Designing a nanobody against a putative Agarivorans transcriptional regulator

The site on this putative transcriptional regulator from Agarivorans posed a mixed chemical problem. Its helices and loops placed charged side chains beside hydrophobic ones, and a binder must cover such greasy patches without burying charges or backbone groups unpartnered.

The target sequence: MANTQIKKAKITSERVKPTKGRPEVDAAGRDLFLKQVTSGLLEGHLTQGQALKELRLKVLNLKQEQYASMVGVSRKVLSQIENDKGNFSFSIINKVFRPVGLQVGIIPRHQDVLRDALLTPSNKYNLKD

The starting nanobody: QVQLVESGGGLVQAGGSLRLSCAASRRISSFDIVAWFRQAPGKEREFVAKIEVSDGSTTYGDSVKGRFTISRDNAEYLVYLQMDSLKPEDTAVYYCAAVRGLVDDEYLNLLAYWGQGTQVTVSS

The two are predicted to dock like this:
Amino acid sequence: MANTQIKKAKITSERVKPTKGRPEVDAAGRDLFLKQVTSGLLEGHLTQGQALKELRLKVLNLKQEQYASMVGVSRKVLSQIENDKGNFSFSIINKVFRPVGLQVGIIPRHQDVLRDALLTPSNKYNLKD
Amino acid sequence: QVQLVESGGGLVQAGGSLRLSCAASRRISSFDIVAWFRQAPGKEREFVAKIEVSDGSTTYGDSVKGRFTISRDNAEYLVYLQMDSLKPEDTAVYYCAAVRGLVDDEYLNLLAYWGQGTQVTVSS
């Protein structure tokens, strides 16, 4: 990536039925919102449940029942995960987060170490598809 | 910009079959997940079927399990929904959706794309 710019996104904070003259959220707004939610999760500003809820609603626009059906868990299990309740295996967490492009990973506990690691080339350790 | 176009909808009698197609403007291998949803008049959108592109695993909504099959063509731009043993309750607009993770020149992306839908009507 020769030149990567991160632009501040306009985040749609309310769920509103369409009315005359109200514009739809565009793709650029959804893209930056996704980056902001992901950054918040990695930097500890959002919990896993908060991040899942935001991505489900703002990127996929699915209700809990629809999302739970899609990922193969009950609505109750999904609600518990989104509210940071219960104790679930990594397998269940990975299954639930997969449609929003996330998975369980082991990351450095300290933010400075995490940021420094992300700036370090890693091509030596290529993951297989 | 990714585009998804559904086709194959129509009128069919109960007990019959239909095959829906979702044509994507990019190879199916470029997506993480492709899914079908449906919405009947006056009802909320309902999950129908999902395929995980990387390993081909599938998931089905309880109301269609055993009757519907999702599949893809590895060499092409199509995902299919084979619908057998159709019931009047299957009457709905069927939507194709896809999720794609992508790094481009300006942004890290996770994007959901939706088709415009195709009508399926099952008569008694």
């Amino acid at each position: 990536m020769a030149n990567t710019q991160i632009k501040k996104a306009k985040i749609t904070s309310e769920r509103v039925k369409p009315t005359k003259g109200r514009p739809e959220v565009d793709a650029a707004g959804r893209d930056l919102f996704l980056k902001q939610v992901t950054s918040g999760l990695l930097e500890g500003h959002l919990t896993q449940g908060q991040a899942l809820k935001e991505l489900r609603l703002k990127v996929l626009n699915l209700k809990q029942e629809q999302y739970a059906s899609m990922v193969g868990v009950s609505r109750k299990v999904l609600s518990q995960i989104e509210n940071d309740k219960g104790n679930f295996s990594f397998s269940i967490i990975n299954k639930v987060f997969r449609p929003v492009g996330l998975q369980v990973g082991i990351i450095p506990r300290h933010q400075d170490v995490l940021r420094d690691a992300l700036l370090t080339p890693s091509n030596k350790y290529n993951l297989k598809d | 910009q990714v585009q998804l176009v559904e086709s194959g909808g129509g009128l069919v009698q109960a007990g019959g079959s239909l095959r829906l197609s979702c044509a994507a403007s990019r190879r199916i291998s470029s997506f993480d997940i492709v899914a079908w949803f449906r919405q009947a008049p006056g009802k909320e959108r309902e999950f129908v079927a999902k395929i995980e592109v990387s390993d081909g695993s599938t998931t089905y909504g309880d109301s269609v399990k055993g009757r519907f099959t999702i599949s893809r063509d590895n060499a092409e731009y199509l995902v299919y929904l084979q619908m057998d043993s159709l019931k009047p309750e299957d009457t709905a607009v069927y939507y194709c959706a896809a999720v794609r993770g992508l790094v481009d020149d300006e942004y890290l992306n996770l994007l959901a794309y939706w088709g415009q839908g195709t009508q399926v009507t099952v008569s008694s």

All structures and outcomes here were computed, and none was confirmed by experiment. Numbering is sequential along each chain and follows no antibody scheme. Each step made substitutions in the parent, the best binder so far.

1. L110P+A112Y changed CDR3 of the starting nanobody, which had no reliable pose from which to read contacts. The variant's predicted affinity was higher, and it became the parent. P110 rested against target D31, while Y112 lay against target L60 and P99 and hydrogen-bonded to the P99 backbone. Tyrosine probably suited this spot by offering both a ring and a polar tip, and proline may have stiffened the loop, but their contributions were not separated.

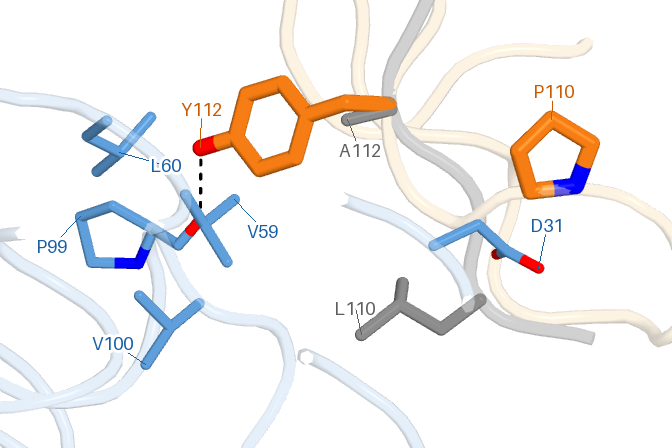
L110P+A112Y near target D31, L60 and P99, with the old binder overlaid on the new pose, old side chains in gray, new ones in orange and target residues in blue. Only one of the repeated predictions is pictured each time, with dashes for its possible hydrogen bonds; the text goes by what most predictions agree on, which may be fewer bonds.

2. D32Q+Y112F altered CDR1's D32, which formed a salt bridge with target R98, and Y112, which met target L60 and P99. In the prediction, the pair seemed to hurt binding. The variant could not be placed reliably, perhaps because glutamine lacks the charge and phenylalanine the hydroxyl.

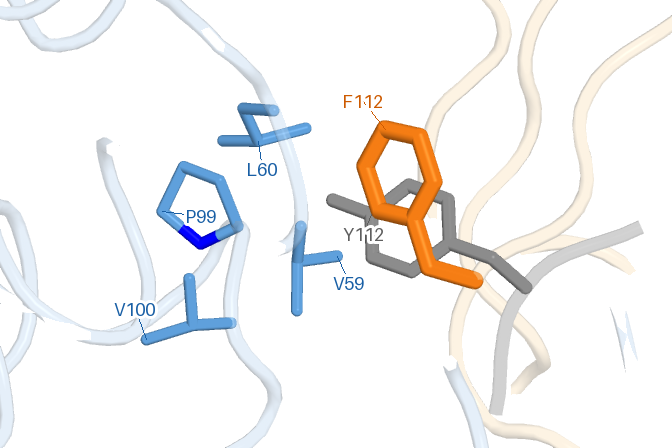
Y112F beside target V59, L60, P99 and V100.

3. I33V+Y112F shortened CDR1's I33, which leaned on target R98, and again removed the hydroxyl near target P99. Against the parent, modelled binding gave the parent a large advantage. No dependable pose emerged. The shared Y112F cast suspicion on the missing hydroxyl, although it was never tested alone.

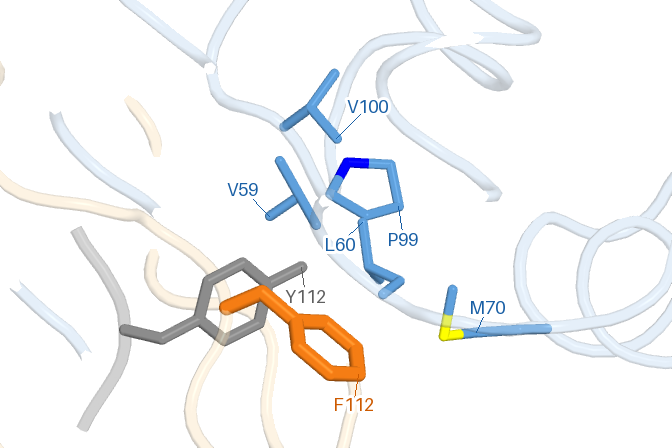
Y112F with target L60, M70 and P99.

4. L111I+Y112I replaced the binder's contacts with target L34 and with L60 and P99, respectively. This binder was predicted to underperform the parent by far, and its placement was uncertain. Isoleucine branches close to the backbone, so two in succession may have distorted the loop, besides removing the tyrosine ring.

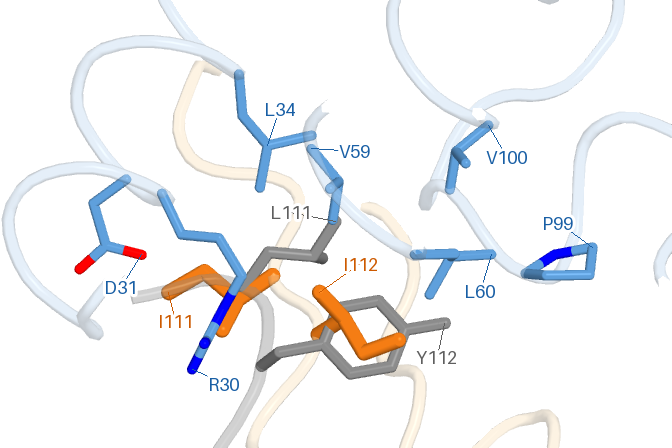
L111I+Y112I among target L34, L60 and P99.

5. K50G+L111T changed CDR2's K50, which grazed target M70, and L111, which lay against target L34. Computed affinity was far lower than the parent's, with no trustworthy pose. Threonine may have been too small and polar for the leucine contact, or glycine may have loosened CDR2.

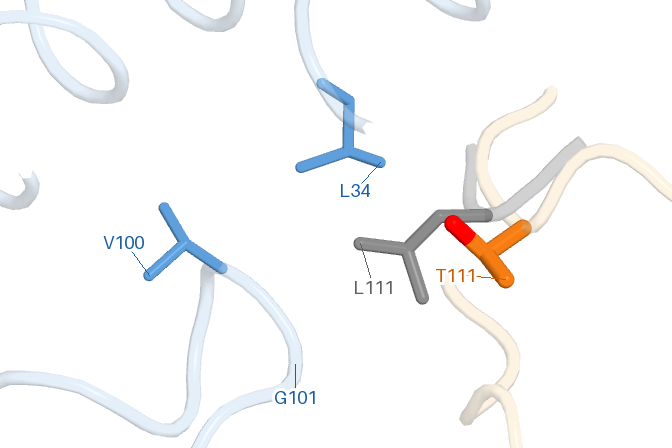
L111T overlaid on the parent's pose, near target L34, V100 and G101.

6. E52D+Y112L altered CDR2's E52, another salt-bridge partner of target R98, and the tyrosine at target L60 and P99. The modelling suggested that this hurt binding badly, and it left the contacts unresolved. Aspartate keeps the charge with less reach, and leucine's side chain cannot hydrogen-bond, so either could have mattered.

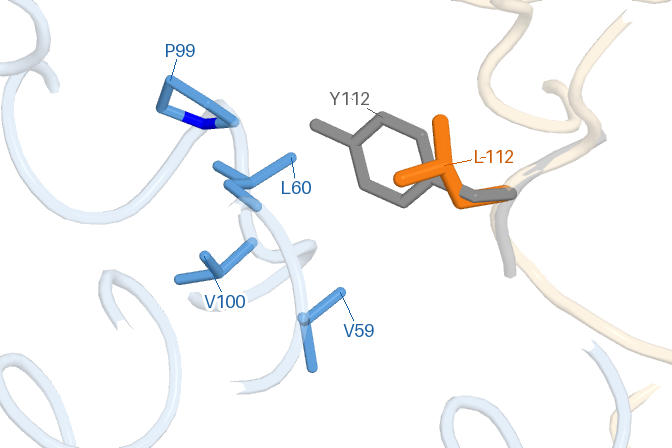
Y112L overlaid on the parent's pose, near target L60 and P99.

7. E52D+R100D shortened the same partner of target R98 and reversed the charge of binder R100, which had no consistent target contact. The predicted advantage lay heavily with the parent. No reliable pose was found. A shorter reach to R98 was again plausible, as was a disturbance of CDR3.

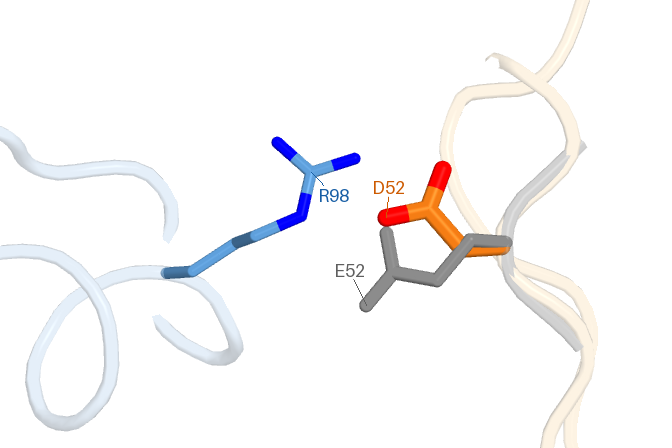
E52D overlaid on the parent's pose, beside target R98.

8. I33Y+L102P replaced the isoleucine against target R98 and a CDR3 leucine with no lasting target contact. This binder was predicted to outbind the parent by a wide margin, and both substitutions were kept. In a shifted pose, Y33 lay against target P99 and hydrogen-bonded to its backbone, while P102 still made no lasting contact. The tyrosine offered the visible explanation, though proline may have helped shape the loop.

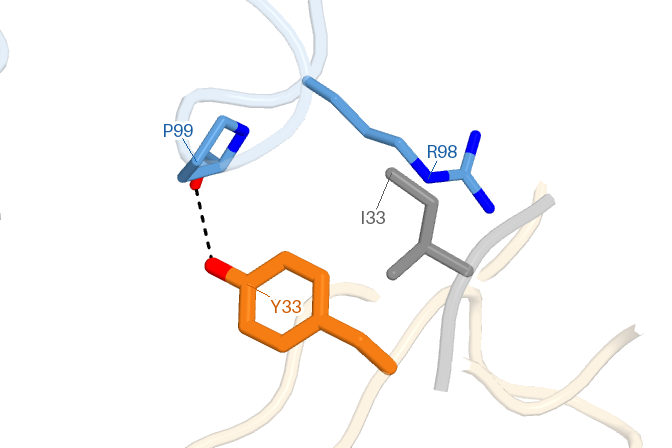
I33Y beside target R98 and P99.

9. V99I+N109G changed two CDR3 residues: V99 brushed target P99 and G101, and N109 had no stable contact. Expected affinity was higher, making this the new parent. I99 lightly touched target R98 through G101, and G109 remained unengaged. As the pose shifted, binder K50 settled against target M70 and Y112 against R30, while E52 lost its packing on target R98 but kept the salt bridge. The gain may have come from this reseating.

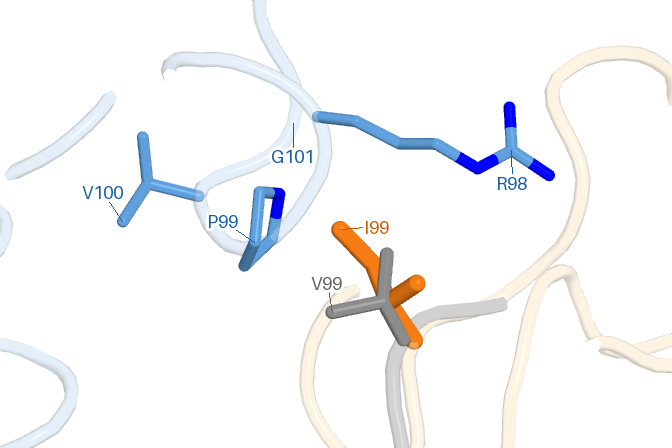
V99I alongside target R98, P99, V100 and G101.

10. D32I+Y33R replaced the aspartate paired with target R98 and the tyrosine bonded to target P99. By computation, this seemed very damaging to binding, and no credible pose remained. Removing a negative charge and adding a positive one near R98 probably made the two surfaces less compatible.

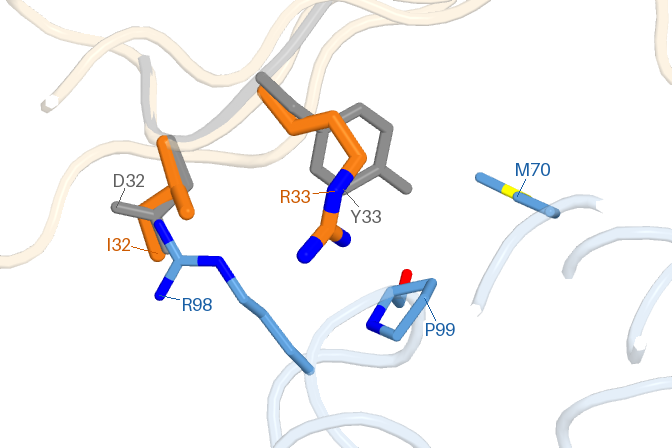
D32I+Y33R overlaid on the parent's pose, near target M70, R98 and P99.

11. A35R+L111Y enlarged CDR1's A35, which had no regular target contact, and L111, which touched target L34 and hydrogen-bonded through its backbone to target D31. The comparison of predicted binding strongly favored the parent. The variant had no clear placement, and either bulky side chain might have caused crowding.

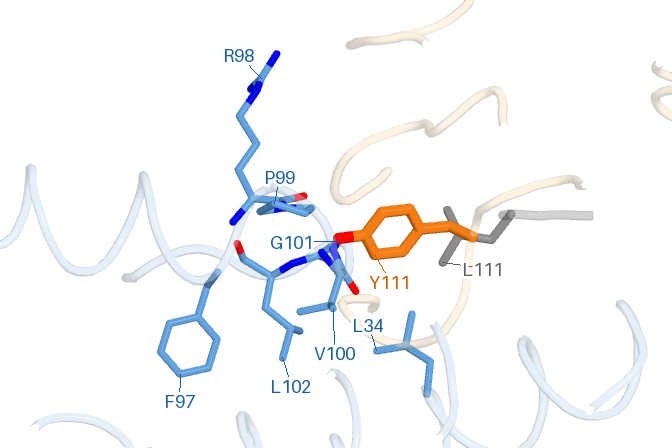
L111Y overlaid on the parent's pose, near target L34, V100 and G101.

12. I99E+P110H changed two light contacts, I99 with target R98 through G101 and P110 with target A27 and D31. This binder roughly matched the parent in predicted binding, so the parent stayed. H110 packed against target D31 and hydrogen-bonded to it, while E99 only skimmed the target. The pose moved, bringing L111 onto target V100 and G101 and Y112 onto target L60, but D32 lost its hold on target R98 and Y33 its hydrogen bond to target P99. Gains and losses apparently cancelled.

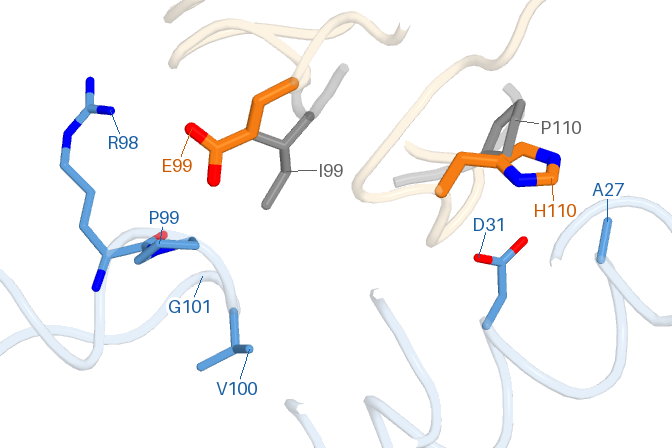
I99E+P110H with target A27, D31, R98 and P99.

13. D32R+P110N replaced a salt-bridge partner of target R98 and the proline grazing target A27 and D31. Modelled affinity fell far below the parent's, without a dependable pose. Repulsion between the arginines was a likely cause, although losing proline's rigidity could have contributed.

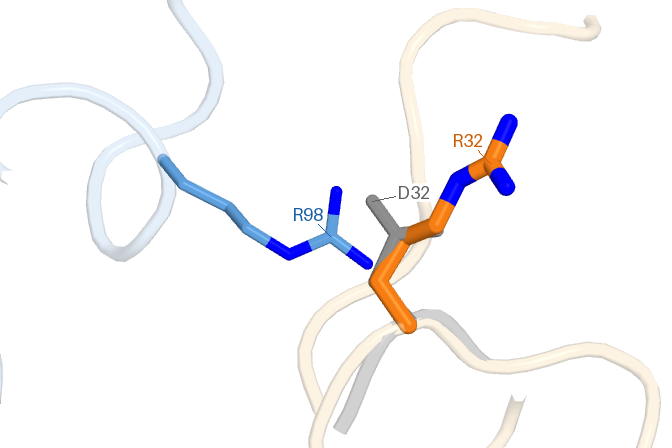
D32R overlaid on the parent's pose, beside target R98.

14. E52A+L111M changed the other acid paired with target R98 and the leucine at target D31 and L34. The pair appeared to weaken predicted binding severely, leaving no contacts that could be trusted. Alanine cannot form the salt bridge, and flexible methionine may have fitted less well than leucine.

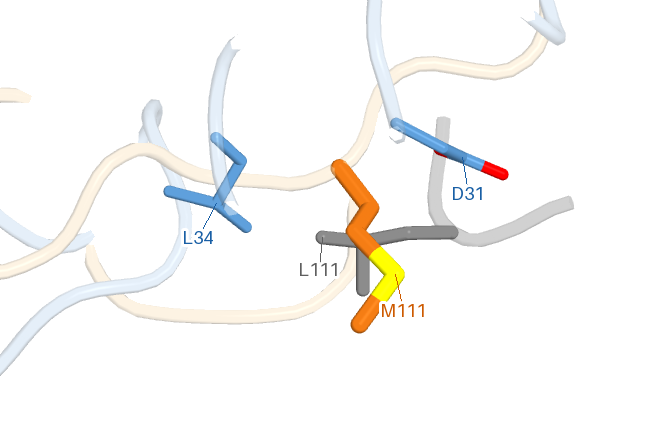
L111M overlaid on the parent's pose, near target D31 and L34.

15. Y33Q+Y112G removed two rings. Y33 engaged target P99, while Y112 by now lay among target R30, L34, V59 and V100 and hydrogen-bonded to the V100 backbone. The parent held a large advantage in computed binding. In the shifted pose, Q33 only brushed target R98 and P99, and G112 target R30. I99 gained packing on target P99 and L111's backbone bond moved from target D31 to R30, but binder W114 lost its contacts with R30 and L60. The smaller residues probably could not replace the rings' surface and hydrogen bonds.

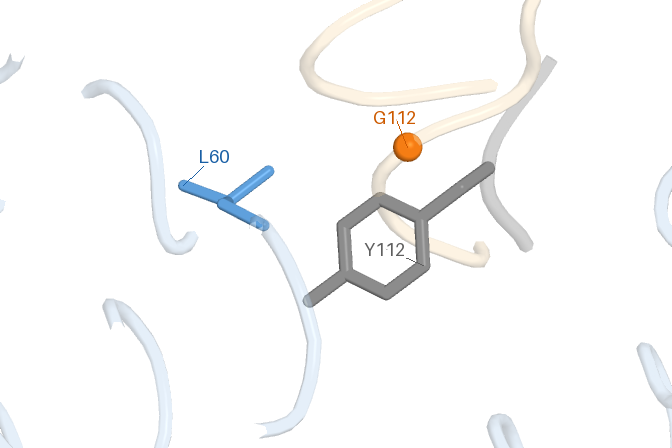
Y112G near target L60, with the old binder overlaid on the new pose.

The best design came from step 9. It carried I33Y+V99I+L102P+N109G+L110P+A112Y, had a confidently modelled interface, and was predicted to bind far better than the start.

Its sequence: QVQLVESGGGLVQAGGSLRLSCAASRRISSFDYVAWFRQAPGKEREFVAKIEVSDGSTTYGDSVKGRFTISRDNAEYLVYLQMDSLKPEDTAVYYCAAIRGPVDDEYLGPLYYWGQGTQVTVSS

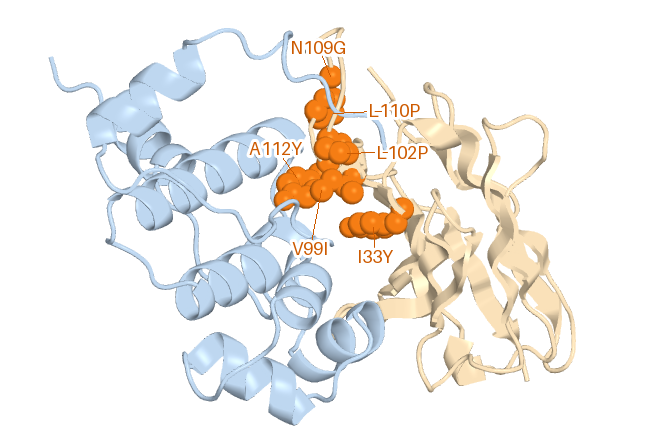
The whole final complex, with the target pale blue, the binder pale orange and side chains that differ from the start as orange spheres.

The predictions favored tyrosines at binder positions 33 and 112, each combining packing with a hydrogen bond to the target backbone, at P99 and V100 respectively. They also favored acidic D32 and E52 around target R98, and leucine at 111 against target L34. In CDR3, I99, P102, G109 and P110 made little direct contact and may have served loop shape.

The binder's framework, never varied, supplied much of the remaining interface. F37 and F47 covered target M70 and nearby residues, W114 met target R30 and L60, and E44 and R45 formed salt bridges with target R22 and E24.

Because substitutions came in pairs, each single-position preference remained an inference. With that caution, the predictions favored keeping both tyrosines and avoiding added positive charge near target R98, shortened or neutralized acids there, and replacements for the leucine at 111.